# A helical minibinder for a glycosyltransferase domain

The starting design was a 69-residue minibinder with two helices and a serine-rich N-terminal loop. Its target was a glycosyltransferase subfamily 4-like N-terminal domain-containing protein from Acidobacteriota.

Target sequence: MALKGRRVLFVSYNGMLDPLGQSQVIPYLRELGKRGIFFTLLSFERAAAFESDGRARCAELRDRLGADNIDWHWLRYHQKPSLPATIYDVLSGIRYAAKLVKRNKIEMVHARSHIPATIALALKKDSPSRLSLTCADC

Starting binder: SSSSSSSDDSDLSDEEMKELLKALKVALKAAPKILKDLPDGDLTDEEDKKFDKQIKKAAKSGKKAFKSQ

Folding the sequences together gives this model.
């Protein structure tokens, strides 16, 4: 009962078109979704996702995830120059995730690794009484 | 991140990890102002450009570490 209807934001710096997203993240979210958890997924996709073939793949995957009650959103992953690109991705992620938290009434932010954890931490500091935060590999 | 099959921070050298942690510290410092100014509704094109400039400015404020690229 406590898990049913829970609204969770999952943040992944790995893209869903990439092997890790396909083999580990998506199956994990589908399994928890069967237990009544509503996931919003925010990922950072490589440049190929924004070319015409990649856009078609993203649209298809979004529809399949939507059928599993997973609301998938994605931003562009930036590689160069390393330090400013990372700061940009984190801040863009924070801005976008904050809108998703309000729109989808997110109760909990789940993050894996340092970059998603930083996004989640920024959201938690902004809404300390409203959000729970869980982190793996941090 | 160069690896496609593992966590993006598990493959980093010590120097890359230091740069990552610096980037994260800068981003956390800049985040409160971005979140405070974020409107509740849709952004106009002008507002979207303003936030994008603000984020780029914050990203460039780490420019001293930027020389190592």
């Amino acid at each position: 009962m406590a898990l049913k209807g829970r609204r969770v934001l999952f943040v992944s710096y790995n893209g869903m078109l990439d092997p890790l997203g396909q083999s580990q993240v998506i199956p994990y979210l589908r399994e928890l979704g069967k237990r009544g958890i509503f996931f919003t997924l925010l990922s950072f996709e490589r440049a190929a996702a924004f070319e015409s073939d990649g856009r078609a793949r993203c649209a298809e995957l979004r529809d399949r995830l939507g059928a599993d009650n997973i609301d998938w959103h994605w931003l562009r992953y930036h590689q160069k120059p390393s330090l400013p690109a990372t700061i940009y991705d984190v801040l863009s992620g924070i801005r976008y995730a904050a809108k998703l938290v309000k729109r989808n009434k997110i109760e909990m932010v789940h993050a894996r690794s340092h970059i998603p954890a930083t996004i989640a931490l920024a959201l938690k500091k902004d809404s300390p009484s409203r959000l729970s935060l869980t982190c793996a590999d941090c | 991140s160069s690896s496609s099959s593992s966590s993006d921070d598990s493959d980093l050298s010590d120097e890359e990890m230091k740069e990552l942690l610096k980037a994260l510290k800068v981003a956390l410092k800049a985040a409160p102002k971005i979140l405070k100014d974020l409107p509740d509704g849709d952004l106009t094109d002008e507002e979207d450009k303003k936030f994008d400039k603000q984020i780029k400015k914050a990203a460039k404020s780490g420019k001293k570490a930027f020389k190592s690229q």

All structures and effects on binding described here were predicted from computer models, not measured.

The binder's first helix laid leucines, alanines and other nonpolar residues against two target helices, one bearing Leu83, Ile87, Val90, Leu91 and Ile94, the other Ile115, Thr118 and Leu121. Its second helix covered target Tyr88 and formed a salt bridge from Asp48 to target Arg95. Each trial was compared with the baseline, the best design up to that point. Replacements always refer to the binder.

## The loops

The first trial, Ser4Asp/Asp40Glu/Leu43Gln, changed loop residues that only grazed target Arg46, Lys102 and Arg95, respectively. The modelled interface deteriorated sharply, and the binder could no longer be placed reliably. Such faint original contacts do not explain the loss.

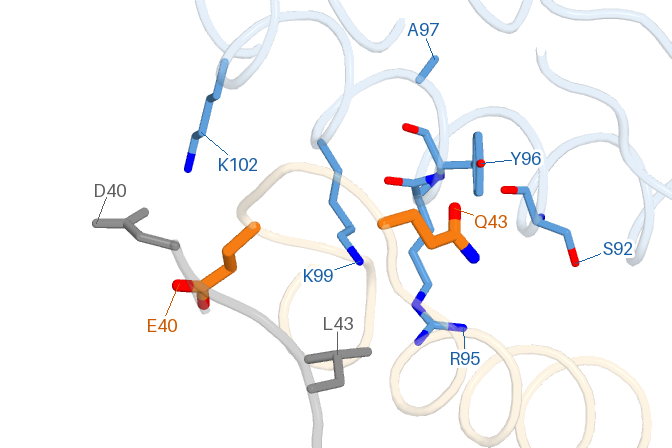
Leu43Gln and Asp40Glu overlaid on the earlier pose near target Arg95, Lys99 and Lys102, with old side chains gray, new ones orange and target residues blue. In every panel, a dashed line is a polar contact in that particular model; the text counts only contacts that most of the models share.

Ser4Asn/Ser7Phe replaced the serine near target Arg46 and another with no stable contact. The modelled interface improved, and this became the baseline. Asn4 made no lasting contact, but Phe7 packed against target Tyr13 and Ile115, and its backbone hydrogen-bonded to target Asn14. The ring plausibly anchored a flexible loop, although neither replacement was tested alone.

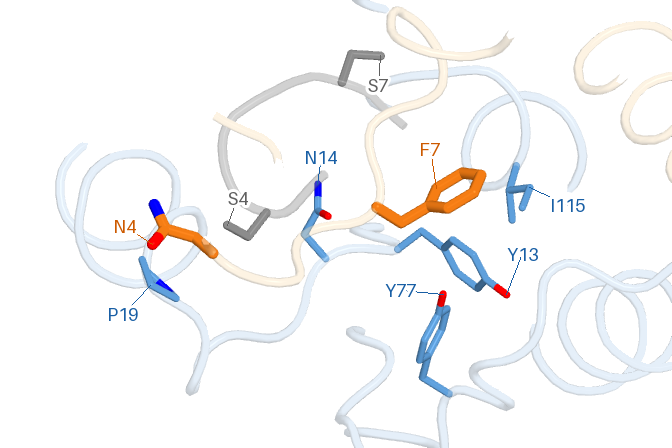
Ser7Phe and Ser4Asn near target Tyr13, Asn14 and Ile115, with the old binder overlaid on the new pose.

## The first helix and its surroundings

In Ala23Val/Leu24Asn, the alanine had rested on target Leu83 and Thr86, and the leucine on target His114 and Thr118. The modelled interface deteriorated. The binder shifted, Val23 meeting target Thr86, Ile87 and Val90 while Asn24 hydrogen-bonded to target Thr118. These contacts may not have repaid the loss of leucine's nonpolar surface.

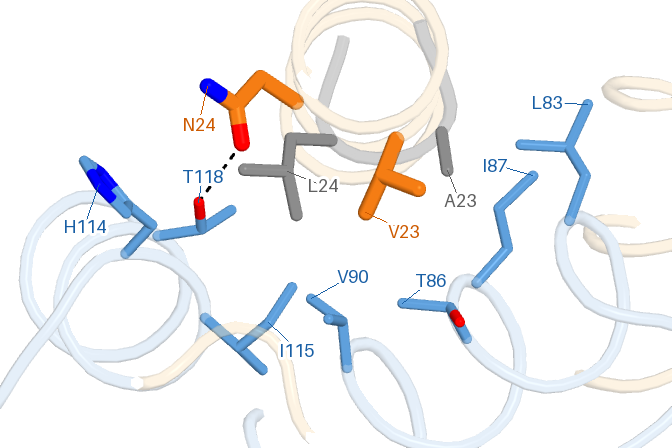
Ala23Val and Leu24Asn among target Thr86, Ile87, Val90, His114 and Thr118.

Phe7Met/Leu20Val altered the ring lying on target Tyr13 and Ile115 and a leucine touching target His114 and Ile115. A deterioration of the modelled interface followed. Met7 kept only the backbone hydrogen bond, and Val20 reached only target Ile115. Both replacements gave up packing, which probably accounts for the result.

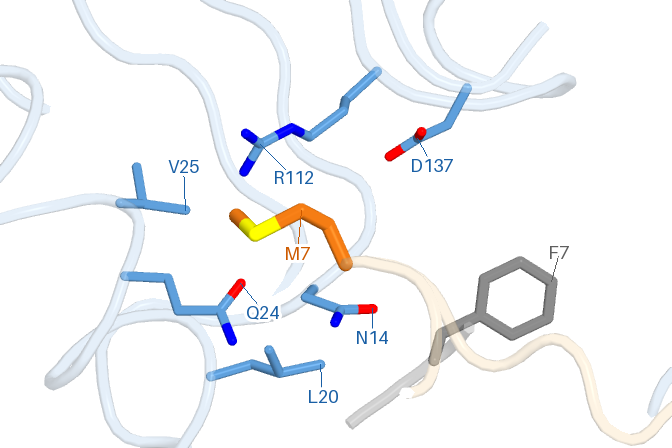
Phe7Met near target Asn14 and Arg112, with the old binder overlaid on the new pose.

Ser3Asp/Leu24Asn/Leu43Glu changed a free serine, the leucine on target His114 and Thr118, and a leucine now lying against target Arg95 and Lys99. The modelled interface deteriorated. Asp3 stayed free, Asn24 hydrogen-bonded to target Thr118 and the His114 backbone, and Glu43 formed salt bridges with both basic residues. However, binder Pro39 and Asp40 lost backbone hydrogen bonds to target Lys99, so the new charge pairs may have come at the connecting loop's expense.

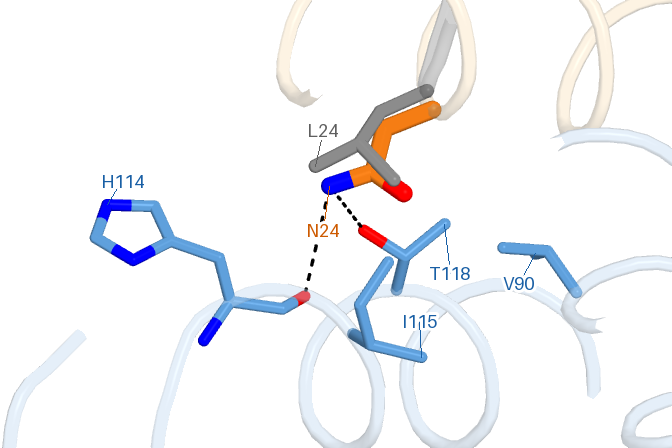
Leu24Asn beside target His114, Ile115 and Thr118.

Ala23Val/Leu24Asn/Lys63Ala repeated the earlier pair, facing target Leu83, Thr86, His114 and Thr118, and also shortened a lysine lying on target Pro84. With this combination the modelled interface improved, and all three were carried forward. The pose shifted, with Val23 on target Thr86, Ile87 and Val90 and Asn24 bonded to target Thr118. Ala63 touched both target Leu83 and Pro84, while binder Glu19 gained a hydrogen bond to target Ser82.

Because the pair alone had lost against the same baseline, Lys63Ala made the difference in this setting. Removing a long, charged side chain probably let the second helix settle against a nonpolar patch.

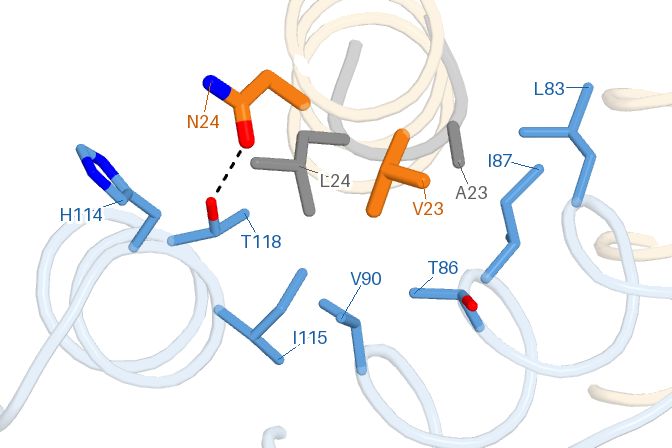
Ala23Val and Leu24Asn with target Leu83, Thr86, Ile87, Val90 and Thr118.

Ser10Arg/Glu19Asp/Pro39Arg involved a serine without a partner, the glutamate on target Ser82 and Leu83, and a proline whose backbone bonded to target Lys99. Here the modelled interface deteriorated. Arg10 found no partner, and Asp19 seemed too short to keep glutamate's contacts. Arg39 paired with target Asp126, but neighbouring Asp40 and Gly41 lost their links to target Lys102 and Lys99. Either loss could have contributed.

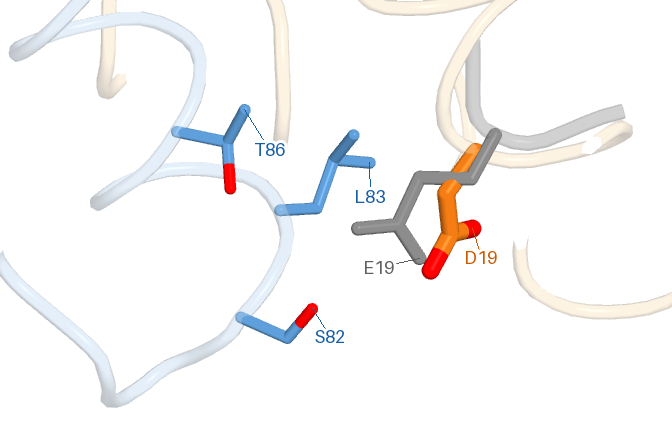
Glu19Asp beside target Ser82, Leu83 and Thr86.

Val23Thr/Ala58Glu changed the valine on target Thr86, Ile87 and Val90 and an alanine at the fringe of target Leu91. The pair made the modelled interface deteriorate. Thr23 exchanged target Val90 for Leu83, binder Glu19 lost its contacts, and Glu58 remained peripheral. Threonine resembles valine in shape, but its hydroxyl may suit this nonpolar site poorly.

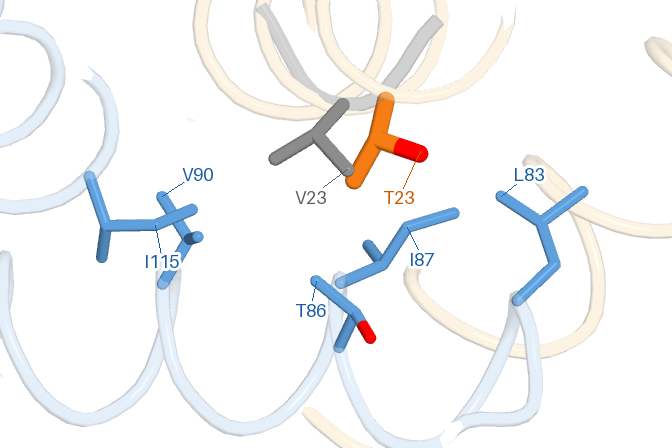
Val23Thr among target Leu83, Thr86, Ile87 and Val90.

Val23Ala/Asp45Glu/Ala63Gln altered the same valine, an aspartate with no stable contact, and the alanine on target Leu83 and Pro84. The modelled interface deteriorated greatly. In a shifted pose, Ala23 no longer reached target Val90, Gln63 lost target Leu83, and Glu45 stayed unpaired. Less bulk at position 23 and more at 63 probably undid the close fit, though their shares cannot be separated.

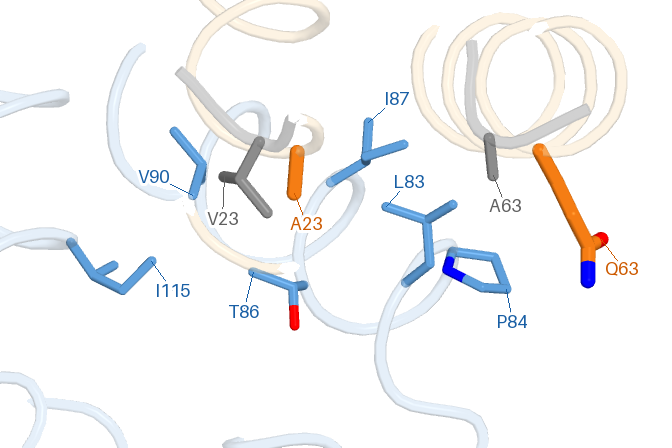
Val23Ala and Ala63Gln near target Leu83, Pro84, Ile87 and Val90.

## The second helix and the N-terminal loop

Ser3Asp/Ile55Glu replaced the free serine and an isoleucine packed against target Tyr88, Leu91 and Arg95. The modelled interface improved, giving a new baseline. Glu55 kept those contacts, added target Ser92 and formed a salt bridge with Arg95. Glutamate can pack through its methylene groups while its tip pairs with a positive charge. That is the likelier explanation, since Asp3 made no stable contact, but it was not isolated.

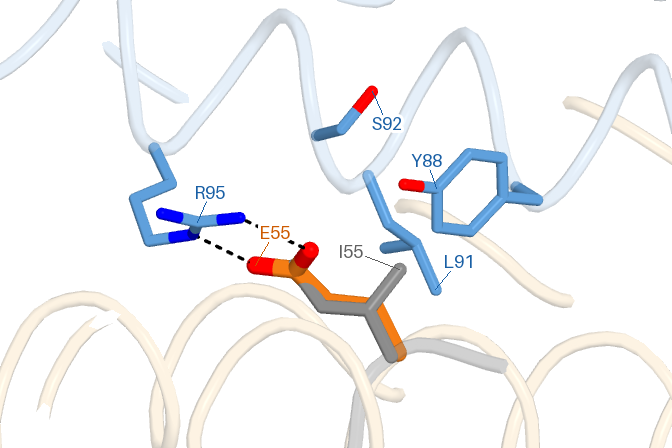
Ile55Glu among target Tyr88, Leu91, Ser92 and Arg95.

Asp8Met/Ala30Tyr changed a loop aspartate, by now without a partner, and an alanine on target Leu91. The modelled interface was essentially unchanged, so the baseline stood. Met8 only brushed target Asn14 and Ser113, and Tyr30 still packed on Leu91 alone. The added bulk apparently found little more to cover.

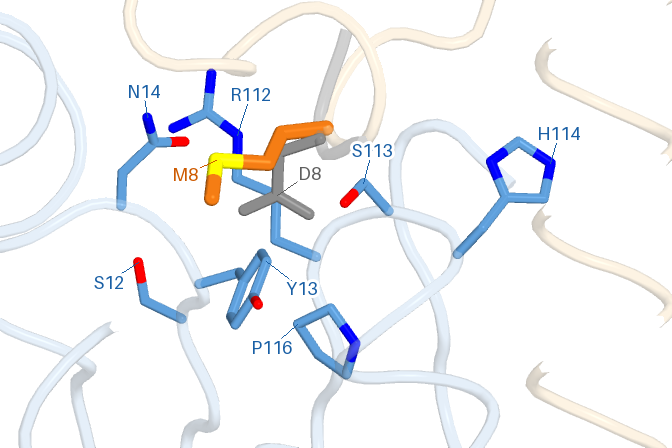
Asp8Met near target Asn14, Ser113 and His114.

Asn4Ser/Leu12Glu replaced an asparagine with no stable contact and a leucine that grazed target His114. A large deterioration of the modelled interface resulted. Neither new residue engaged the target, the binder shifted, and its Leu28 came off target Thr118. The local contacts offer no clear reason for so large an effect.

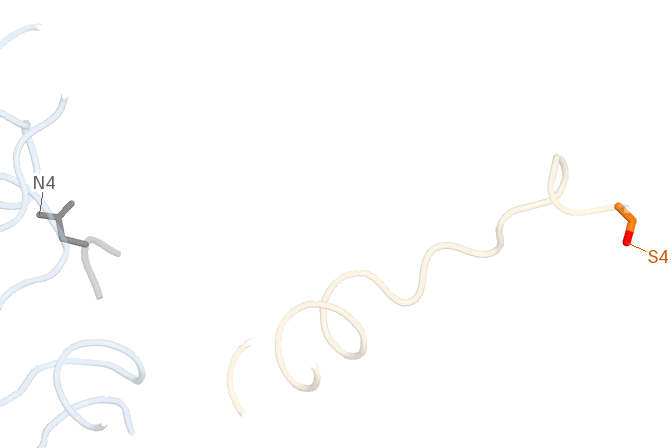
Asn4Ser with the old binder overlaid on the new pose and no target residue close enough to show.

## Both helices and the adjoining loops

Asp3Trp/Ala27Tyr put aromatic rings in place of a free aspartate and an alanine packed on target Val90. The modelled interface deteriorated severely. Trp3 reached a separate patch including target Leu32, Phe39 and His110, and Tyr27 touched target Ile87, Val90 and Thr118. The pose shifted, however, and binder Val23 lost target Thr86 and Val90. The tyrosine may have wedged the helices apart, or the tryptophan may have pulled the binder out of place.

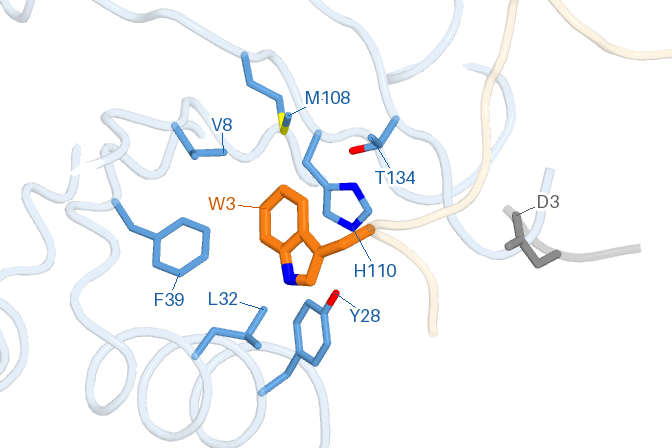
Asp3Trp near target Leu32, Phe39 and His110, with the old binder overlaid on the new pose.

Asn4Asp/Glu19Phe changed the unpartnered asparagine and the glutamate on target Ser82 and Leu83. The modelled interface held level, and the pair was not kept. Asp4 formed a salt bridge with target Arg46, while Phe19 packed on target Ser82, Leu83 and Thr86. The ring's packing may simply have offset the lost hydrogen bond.

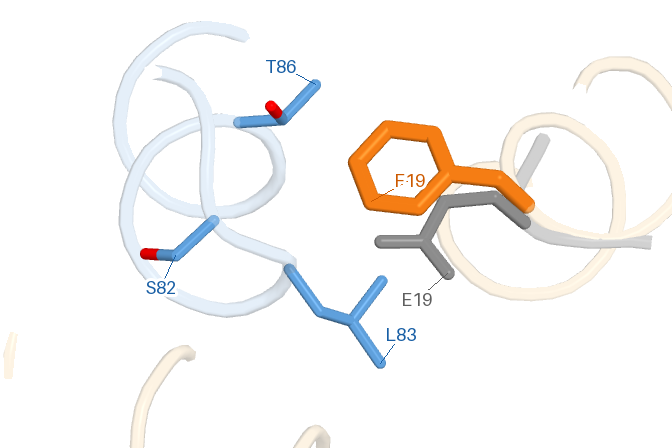
Glu19Phe against target Ser82, Leu83 and Thr86.

In Ala27Asp/Asp52His, the alanine had sat on target Val90, and the aspartate had packed against and hydrogen-bonded to target Tyr88. The modelled interface deteriorated drastically, leaving no trustworthy pose. Burying a carboxylate against valine would be costly, although the change at position 52 could also have mattered.

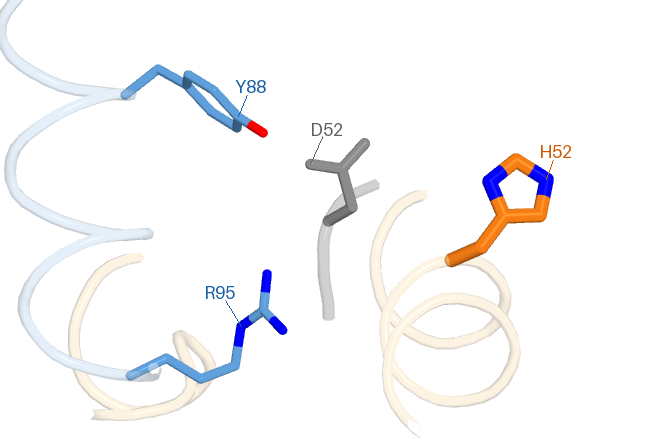
Asp52His overlaid on the earlier pose beside target Tyr88 and Arg95.

Leu20Val/Phe66Tyr altered the leucine on target His114 and Ile115 and a phenylalanine that skimmed target Leu83. Little changed in the modelled interface, and the baseline was retained. Val20 kept only target His114, and Tyr66 had no stable contact. This tolerance of valine suggests that Phe7Met caused the earlier loss with Leu20Val, although the baselines differed.

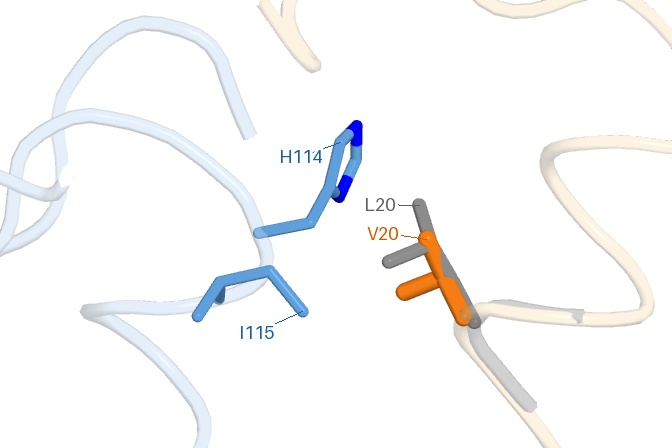
Leu20Val beside target His114 and Ile115.

Ala27Asn/Gly41Asp replaced the alanine on target Val90 and a glycine whose backbone bonded to target Lys99. The modelled interface deteriorated steeply, with no dependable placement of the binder. Tyrosine, aspartate and asparagine at position 27 had each accompanied a large loss, suggesting a tight nonpolar site. Each came with another replacement, however, and losing glycine could itself have strained the loop.

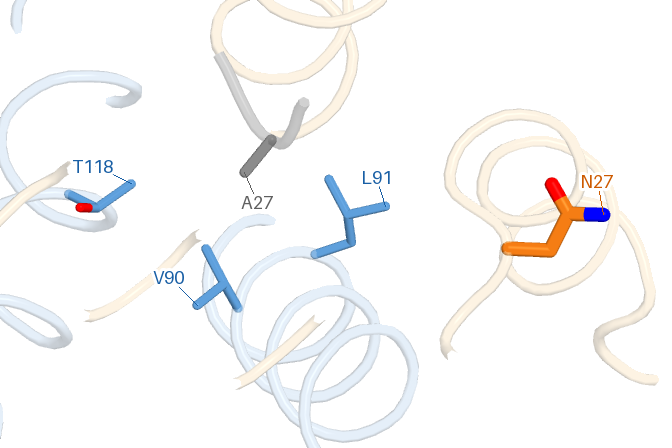
Ala27Asn overlaid on the earlier pose near target Val90, Leu91 and Thr118.

Ser6Asp/Leu38Met/Phe51Leu changed a free serine, a leucine on target Arg95 and Lys99, and a phenylalanine on the same arginine. The modelled interface deteriorated. Asp6 paired with target Arg46, Met38 additionally reached target Ala98, and Leu51 stayed on Arg95. Yet binder residues 39 to 41 lost their bonds to target Lys99 and Lys102, which probably outweighed the gains.

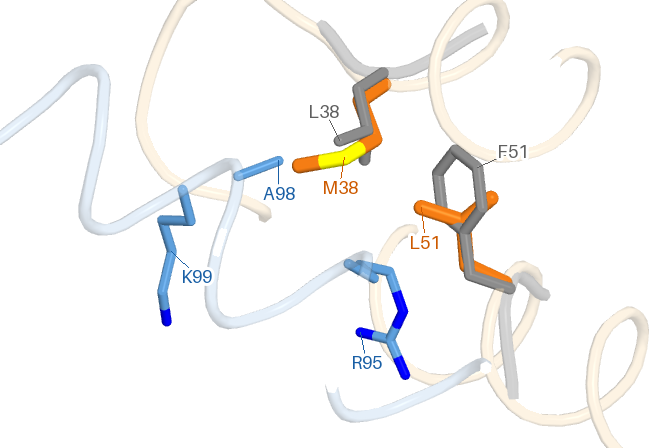
Leu38Met and Phe51Leu beside target Arg95, Ala98 and Lys99.

## What the target wants from a binder

The best design overall carried Ser3Asp/Ser4Asn/Ser7Phe/Ala23Val/Leu24Asn/Ile55Glu/Lys63Ala. Its modelled interface was greatly improved over the start and was predicted with confidence.

Final binder: SSDNSSFDDSDLSDEEMKELLKVNKVALKAAPKILKDLPDGDLTDEEDKKFDKQEKKAAKSGAKAFKSQ

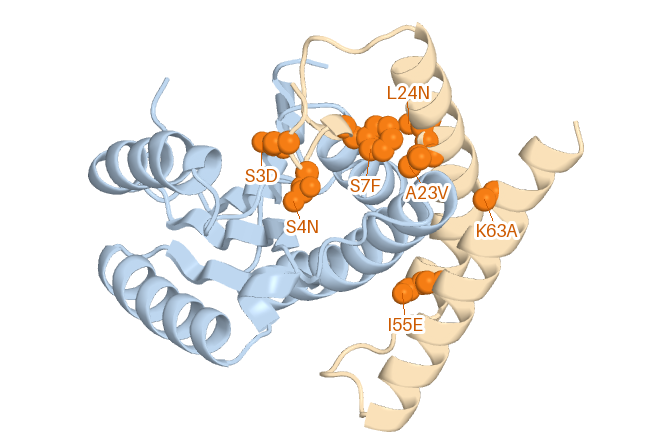
The final complex, with the target pale blue, the binder pale orange and side chains that differ from the start as orange spheres.

The predictions favor a closely fitted nonpolar face along target Leu83, Ile87, Val90, Leu91 and Ile94. On the binder, this meant valine at 23 and small alanines at 27 and 63, with Leu28 covering target Leu121 and Leu35 on target Ile94. An aromatic ring at 7 appeared to suit target Tyr13 and Ile115. Asn24 could hydrogen-bond to target Thr118, but it was part of a gain only alongside Ala63.

Around that core, the predictions favor acidic partners for the target's polar and basic residues: binder Glu55 and Asp48 for Arg95, Asp52 for Tyr88, and Asp40 for Lys102. They also favor a connecting loop that keeps its backbone bonds to target Lys99. They argue against bulk or polarity at binder position 27, long polar side chains at 63, a smaller or more polar residue in place of Val23, and new salt bridges that come at the cost of existing loop contacts.